Client: Which surface of this bacterial lipase does the 84-residue minibinder cover?

Target: MSEPGTLLHHEEIATSVVGAKAWRIRYSSRDVNDLEHAVTGLVIAPTGNETNRPILTWAHGTTGLGDGACPSAQPDPARELTTYFTAEATQQIDYGVPGVQGFIDAGWVVCATDYQGLGTPGMHHYIVNRSNARDAVNIVHAARSLPAGAGTVVACSGWSQGGGTAAAVAELDPEDFGDLTLIGSVCMSPGVPSIALEHPSGPTAGLTNEAVAPDSHLVMMLCGVHAANPRELDLADVFTPLGIEIIETAWNSQPVHHLNDTIARLFRLKGPILQSPPRNFDAWKQAIIRGSAAQVKPICPVLVCVDSFEEGTVVPVVWQQAYSTAATALGGLIEVRDYPNDDHFSLPQSCADDSRAWLTRLLP

Starting binder: MKKYTPAQRELLEYIDELIDKMIEEIRESREKGGSVYGRAEYFKRILYRLAKKFAKEYGMNRKELVQWIDERFDEKYDKFLDEI

Predicted starting complex, target first:
Amino acid sequence: MSEPGTLLHHEEIATSVVGAKAWRIRYSSRDVNDLEHAVTGLVIAPTGNETNRPILTWAHGTTGLGDGACPSAQPDPARELTTYFTAEATQQIDYGVPGVQGFIDAGWVVCATDYQGLGTPGMHHYIVNRSNARDAVNIVHAARSLPAGAGTVVACSGWSQGGGTAAAVAELDPEDFGDLTLIGSVCMSPGVPSIALEHPSGPTAGLTNEAVAPDSHLVMMLCGVHAANPRELDLADVFTPLGIEIIETAWNSQPVHHLNDTIARLFRLKGPILQSPPRNFDAWKQAIIRGSAAQVKPICPVLVCVDSFEEGTVVPVVWQQAYSTAATALGGLIEVRDYPNDDHFSLPQSCADDSRAWLTRLLP
Amino acid sequence: MKKYTPAQRELLEYIDELIDKMIEEIRESREKGGSVYGRAEYFKRILYRLAKKFAKEYGMNRKELVQWIDERFDEKYDKFLDEI
């Protein structure tokens, strides 16, 4: 068995980032249960021979549960963030790294994990912050086996699902870092399921509403927490037979928005896909909490970038504030920055330069 | 019942027609393999930013305009979903 963070395969690929070289890689990692798996991802580095470069590890947002939603498998994937919400509507997921050119110009190596299950066997542990966090660290270990000039100083940034990943990276045990030093973590519009769980507009309320089709994000969260806890949880606790059939046929091939189309259509034709009331729900709540960030004192300064247009268009501002409060109560050094003209999808590019400047001040 | 000025009524009629065109764009995008949900969310982003701008320009309550837009969009969108 490979040590976690072992480079298993690499291939140099084209990149649109000026003055950079890029690789698609496969590397070893471990999930929240310490089970070994293979993960894919990207490494982007400045050209030239400089060594001991600082490393940014990027944690992406929601894409889906399986192979149809793998960021590094997209066309020309080593690039600036591109979002589904374009006039052309030709891509199926968000992919790329916000502000990647600025990091490369500043001499950083940039790593971008796909997370387990996206492009590799098994279902993605969608929004299981602590499982995804290990993949975001282990890609950094693997990148040190490339001629990228990677040093040992690491920063994390992440958006949405990846904002929760970045929060959890700051909570990992020293063993996960080995000789790496985590200097800072940036959480852009963070999705932390334990924070959302008890909110009146959160996932608990969605589980009890038979009148409307559930959003694919709720469905994916239930699938992700089940995939991380398969011996303790049963999909039939929360899904009808129709819901299970949809998952079994669509999880691997359909990215998040197309999965939502499938759910909405089959709900309208055939009825409910969620059990109401759910069974065994205390066990589901405990599993969601166990997988979430905001449980351990952050080991580095944390910056939270808040998109406050319309009080948070996807992750409510009150949830982002609640994460910041919880992390502070744990003893973390938390800075919050408000972006009142940004929505969930404009935020990463709007705050990328601020994030790089903030992280740069933390370099030794 | 709240009364609108003639200019405000003309704006609401314009927004109503705009939503019709957005639904037709969703239909066209679906024929090309796009997500219906994804395009609906894209258009709602545009409408909310327009609502902020129009509420200021036409002296309207922003929350009331956003609610009116949501109700009109959702009505036309649900009808569209029934058709496909």

Consultant: It covers the lipase's aromatic loop around Phe85, a helical stretch from His257 to Arg268, and loops bearing Phe309, Glu310, Glu311, Asp343 and Phe345. All structures and binding effects here are computed, not measured, and may be mistaken.

Client: The first round is Val36Pro/Arg62Leu. The binder's Val36 backbone hydrogen-bonds to target Asp261, and its Arg62 pairs with target Glu310. What happens?

Consultant: The pair is predicted to weaken binding greatly, leaving no reliable pose. Proline lacks a backbone NH and leucine lacks charge, so either could be responsible.

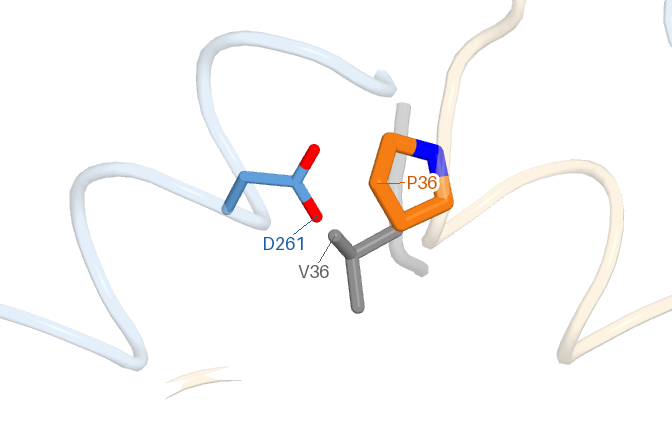
Val36Pro beside target Asp261, with the old side chain gray, the new one orange and target residues blue. The close-ups each come from a single predicted structure, whose polar contacts are dashed; the text follows the consensus of the predictions, so the two can differ.

Client: And Arg39Asp/Arg49Leu? Arg39 contacts target Thr86 and Ala89; Arg49 rests on target Phe309, bonds to Asn341's backbone and pairs with Asp343.

Consultant: The calculation strongly disfavors it and finds no convincing placement. Losing the arginines' polar contacts is a plausible cause.

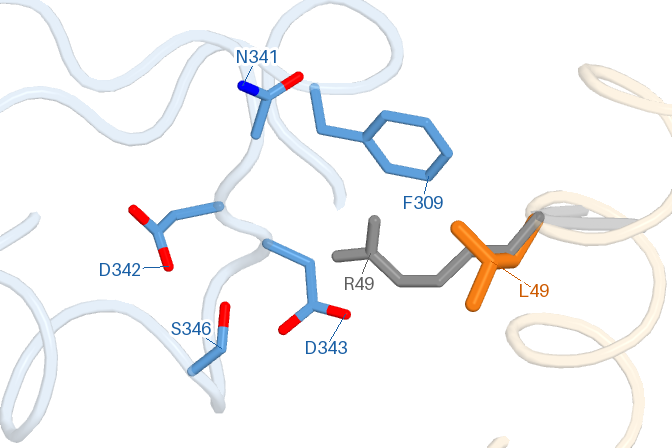
Arg49Leu, overlaid on the earlier pose, near target Phe309, Asn341 and Asp343.

Client: What about Tyr37Ser/Gly38Ala, in the second helix? Tyr37 bonds to target Asp215 and lies against His257 and Asn260; Gly38 only grazes the lipase.

Consultant: This is predicted to strengthen binding and becomes the working design. Ser37 hydrogen-bonds to target Asn260, Asp261 and the His257 backbone, while Ala38 nestles against target Tyr84 and His257. A short hydroxyl side chain and an added methyl may fit more snugly, though their contributions cannot be separated.

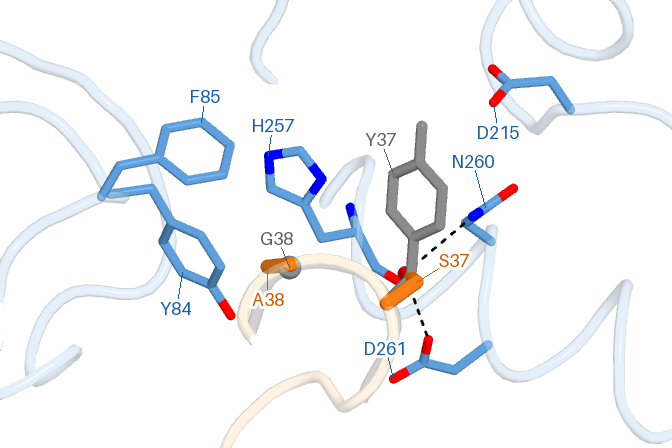
Tyr37Ser/Gly38Ala among target Tyr84, Asp215, His257, Asn260 and Asp261.

Client: Next is Ser35Asp/Asp78Glu. Ser35, in a loop, hydrogen-bonds to target His257 and Asp261; Asp78, in the third helix, pairs with target Arg268.

Consultant: Binding is predicted to be severely impaired, and no dependable pose emerges. A carboxylate beside target Asp261 probably causes repulsion, although the longer Glu78 may contribute.

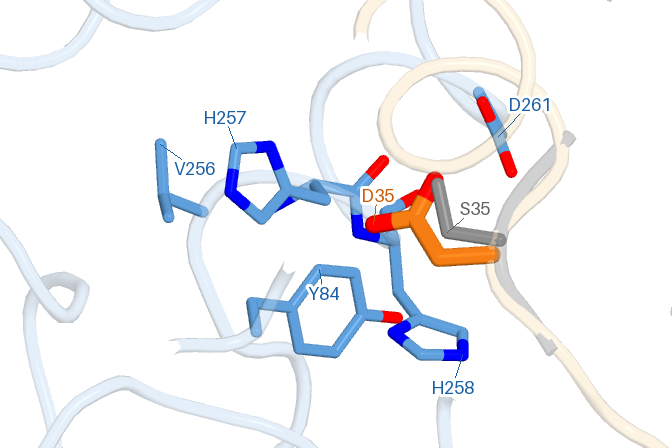
Ser35Asp, overlaid on the earlier pose, near target His257, His258 and Asp261.

Client: How does Ala38Phe/Arg39Met fare? Ala38 sits against target Tyr84 and His257, and Arg39 now just brushes target Thr86.

Consultant: It is disfavored by the calculation. Phe38 adds contact with target Phe85, but Met39 has no stable partner, and binder Glu41 and Lys52 lose their packing. The bulky ring may hold the helix away.

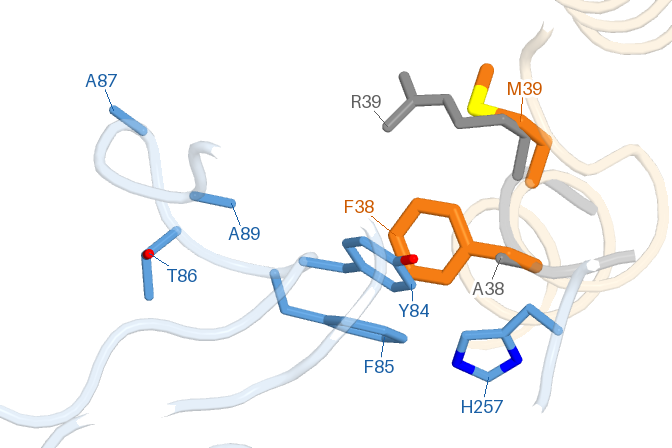
Ala38Phe/Arg39Met near target Tyr84, Phe85, Thr86 and His257.

Client: And Ile15Leu/Ser37Thr/Glu41Ile/Tyr77Arg? Ser37 bonds to target His257, Asn260 and Asp261, and Glu41 lies on target Phe85 and Phe345. The other two make no lasting contact.

Consultant: Together they are predicted to improve binding, and all four enter the working design. Thr37 keeps the bonds to target Asn260 and Asp261 while packing against His257 and Asn260. Ile41 meets the same two rings, which probably suit a hydrocarbon better than a charge. Leu15 and Arg77 stay off the interface. No mutation can take the credit alone.

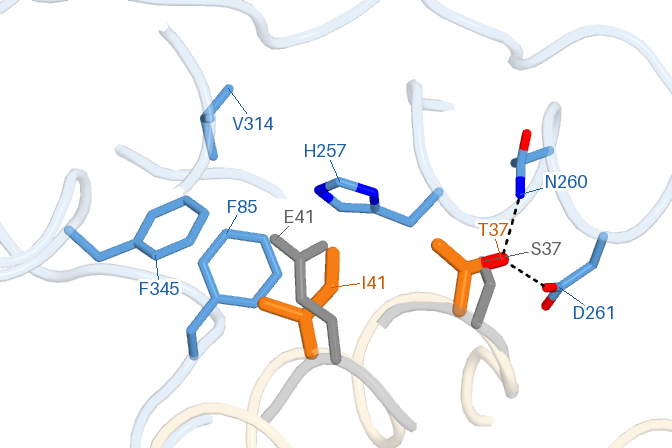
Ser37Thr/Glu41Ile with target Phe85, His257, Asn260, Asp261 and Phe345.

Client: What of Val36Phe/Val66Gly? Val36 has its backbone bond to target Asp261, and Val66 skims target Glu310.

Consultant: This round is predicted to weaken binding. Phe36 keeps only that backbone bond, Gly66 has no partner, and binder Arg62 loses a salt bridge to target Glu311. Glycine may loosen the third helix.

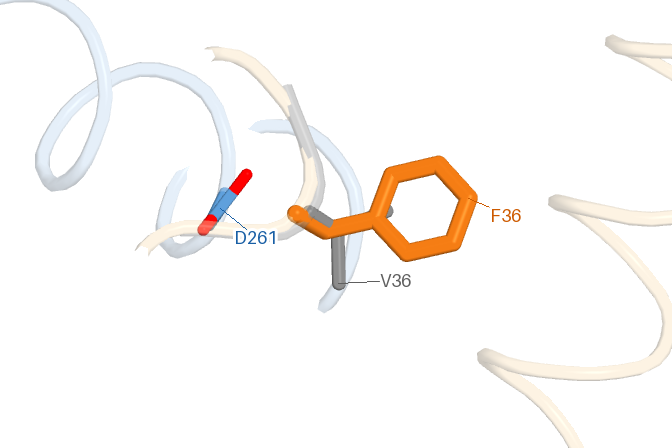
Val36Phe beside target Asp261.

Client: Then Tyr48Phe/Arg49Leu? Both old residues lean on target Phe309, with Arg49 also holding target Asn341 and Asp343.

Consultant: The calculation disfavors it. Leu49 retains the Phe309 contact but neither polar link, and Phe48 hardly reaches that ring. Hydrophobic contact alone seems a poor substitute here.

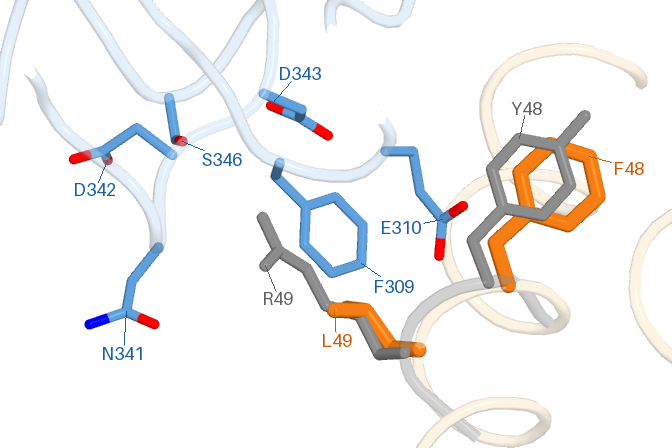
Tyr48Phe/Arg49Leu near target Phe309, Asn341 and Asp343.

Client: How about Arg45Lys/Arg62Ala? Arg45 bonds to the target's Phe85 backbone, lies against Phe345 and pairs with Asp343; Arg62 bridges target Glu310 and Glu311.

Consultant: These are predicted to impair binding sharply. Lys45 keeps the salt bridge but not the backbone bond, Ala62 reaches neither glutamate, and binder Tyr48 and Arg49 leave target Phe309. Arginine's broad, charged tip may matter at either position.

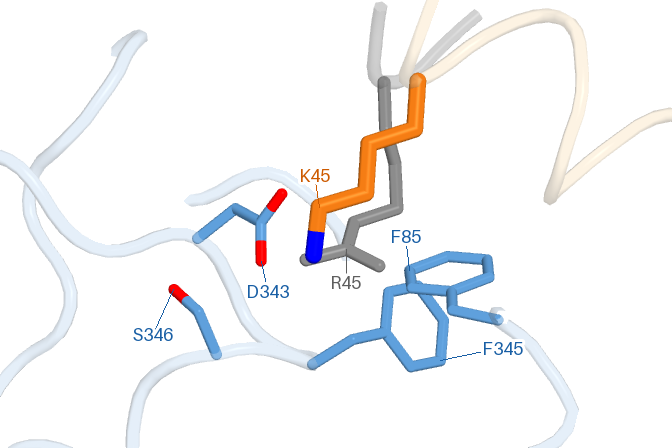
Arg45Lys with target Phe85, Asp343 and Phe345.

Client: And Arg45Tyr/Arg49Val/Asp78Glu/Leu81Gln? Both arginines pair with target Asp343, while Asp78 and Leu81 engage target Arg268.

Consultant: The set is heavily disfavored by the calculation, with no trustworthy pose. Removing both positive partners of Asp343 is a likely cause, but four simultaneous mutations leave that uncertain.

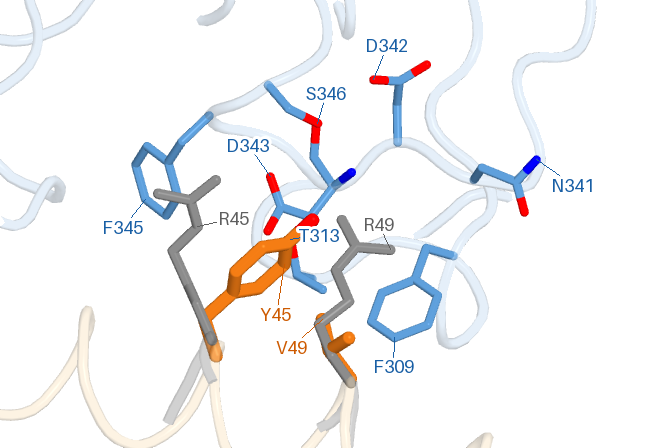
Arg45Tyr/Arg49Val, overlaid on the earlier pose, near target Phe309, Asp343 and Phe345.

Client: What does Ile41Ala/Arg49Phe do? Ile41 covers target Phe85 and Phe345; Arg49 spans target Phe309, Asn341 and Asp343.

Consultant: It is predicted to impair binding. Ala41 reaches only Phe85, and Phe49 lies against Phe309 and Asp343 without a salt bridge or hydrogen bond. Reduced packing and lost charge pairing could both count.

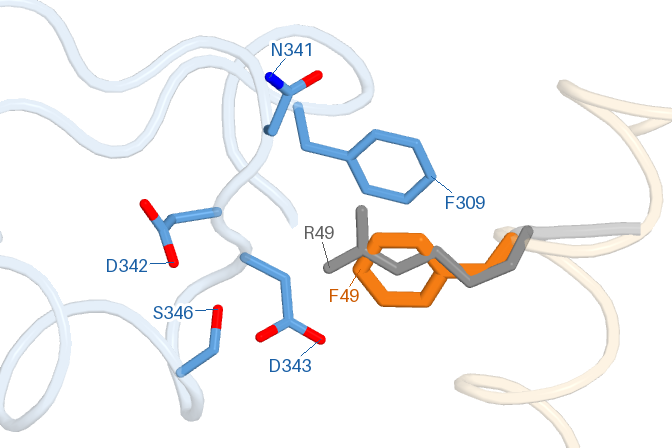
Arg49Phe near target Phe309, Asn341 and Asp343.

Client: Next, Thr37Asn/Arg45Ala/Lys63Leu/Asp82Asn. Thr37 bonds to target Asn260 and Asp261; the others pair with target Asp343, Glu311 and Arg268, respectively.

Consultant: Binding is predicted to weaken greatly. Asn37 and Asn82 still form hydrogen bonds, and Ala45 touches target Phe85, but those salt bridges vanish, which probably explains much of the decline.

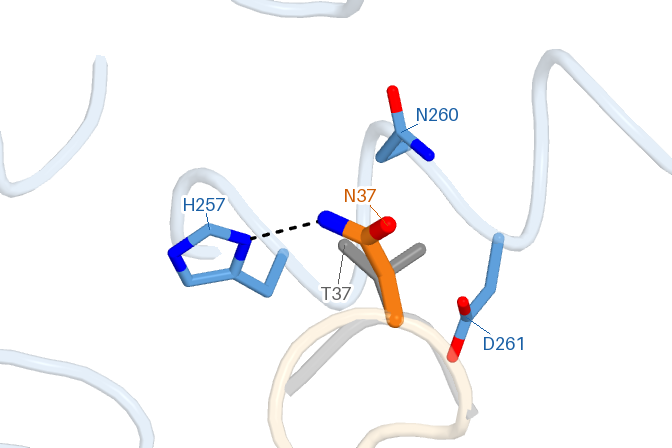
Thr37Asn with target His257, Asn260 and Asp261.

Client: And Leu12Val/Glu75Lys, in the first and third helices? Neither old residue consistently touches the lipase.

Consultant: Predicted binding is essentially unchanged, so the working design stays as it is. The replacements also lack steady contacts, presumably why they matter little.

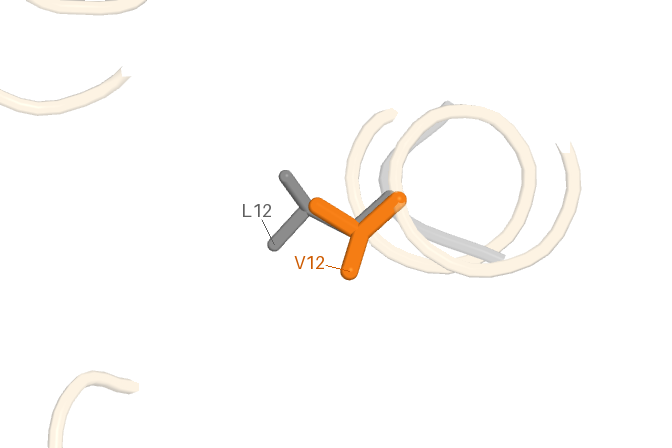
Leu12Val, with no target residue near enough to draw.

Client: What about Arg45Glu/Arg62Gly? Arg45 pairs with target Asp343, and Arg62 with target Glu310 and Glu311.

Consultant: The calculation strongly disfavors it. The binder shifts, Gly62 has no partner, and Glu45 bonds to target Thr313 while sitting close to Asp343. Charge repulsion and lost salt bridges are the likely reasons.

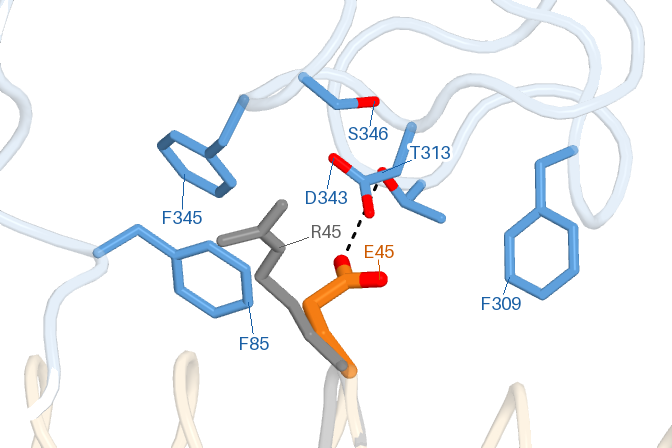
Arg45Glu near target Phe85, Thr313, Asp343 and Phe345.

Client: Which design is best overall?

Consultant: The working design from the sixth round, predicted to bind far better than the start. It carries Ile15Leu/Tyr37Thr/Gly38Ala/Glu41Ile/Tyr77Arg.

Final binder: MKKYTPAQRELLEYLDELIDKMIEEIRESREKGGSVTARAIYFKRILYRLAKKFAKEYGMNRKELVQWIDERFDEKRDKFLDEI

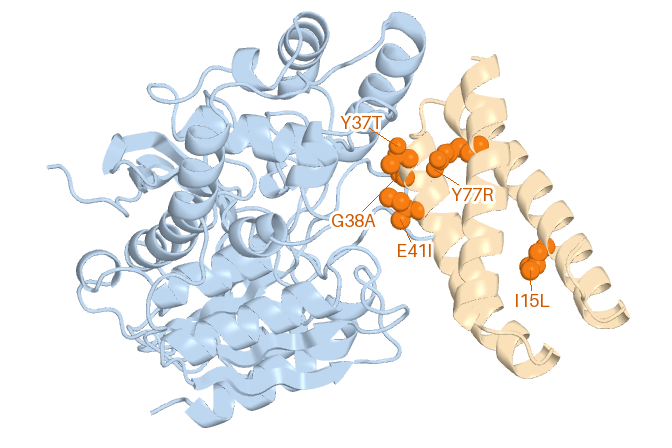
The final complex, with the target pale blue, the binder pale orange and side chains that differ from the start as orange spheres.

Client: So what does this target want from a binder?

Consultant: The predictions favor compact residues around target His257 and Asp261: serine at binder position 35, threonine or serine at 37, and alanine at 38. They favor hydrophobic or aromatic cover for the target's phenylalanines, supplied by binder Ile41, Tyr42 and Tyr48. They also favor complementary charges: binder Arg45 and Arg49 at target Asp343, binder Arg62 and Lys63 at the Glu310 and Glu311 patch, and binder Asp78 and Asp82 at target Arg268.

Because mutations come in groups, individual preferences are inferences. Still, the calculation disfavors designs with an acid at 35 or 45, proline at 36, a bulky ring at 38, glycine in the third helix, or replacements for the arginines at 45, 49 and 62.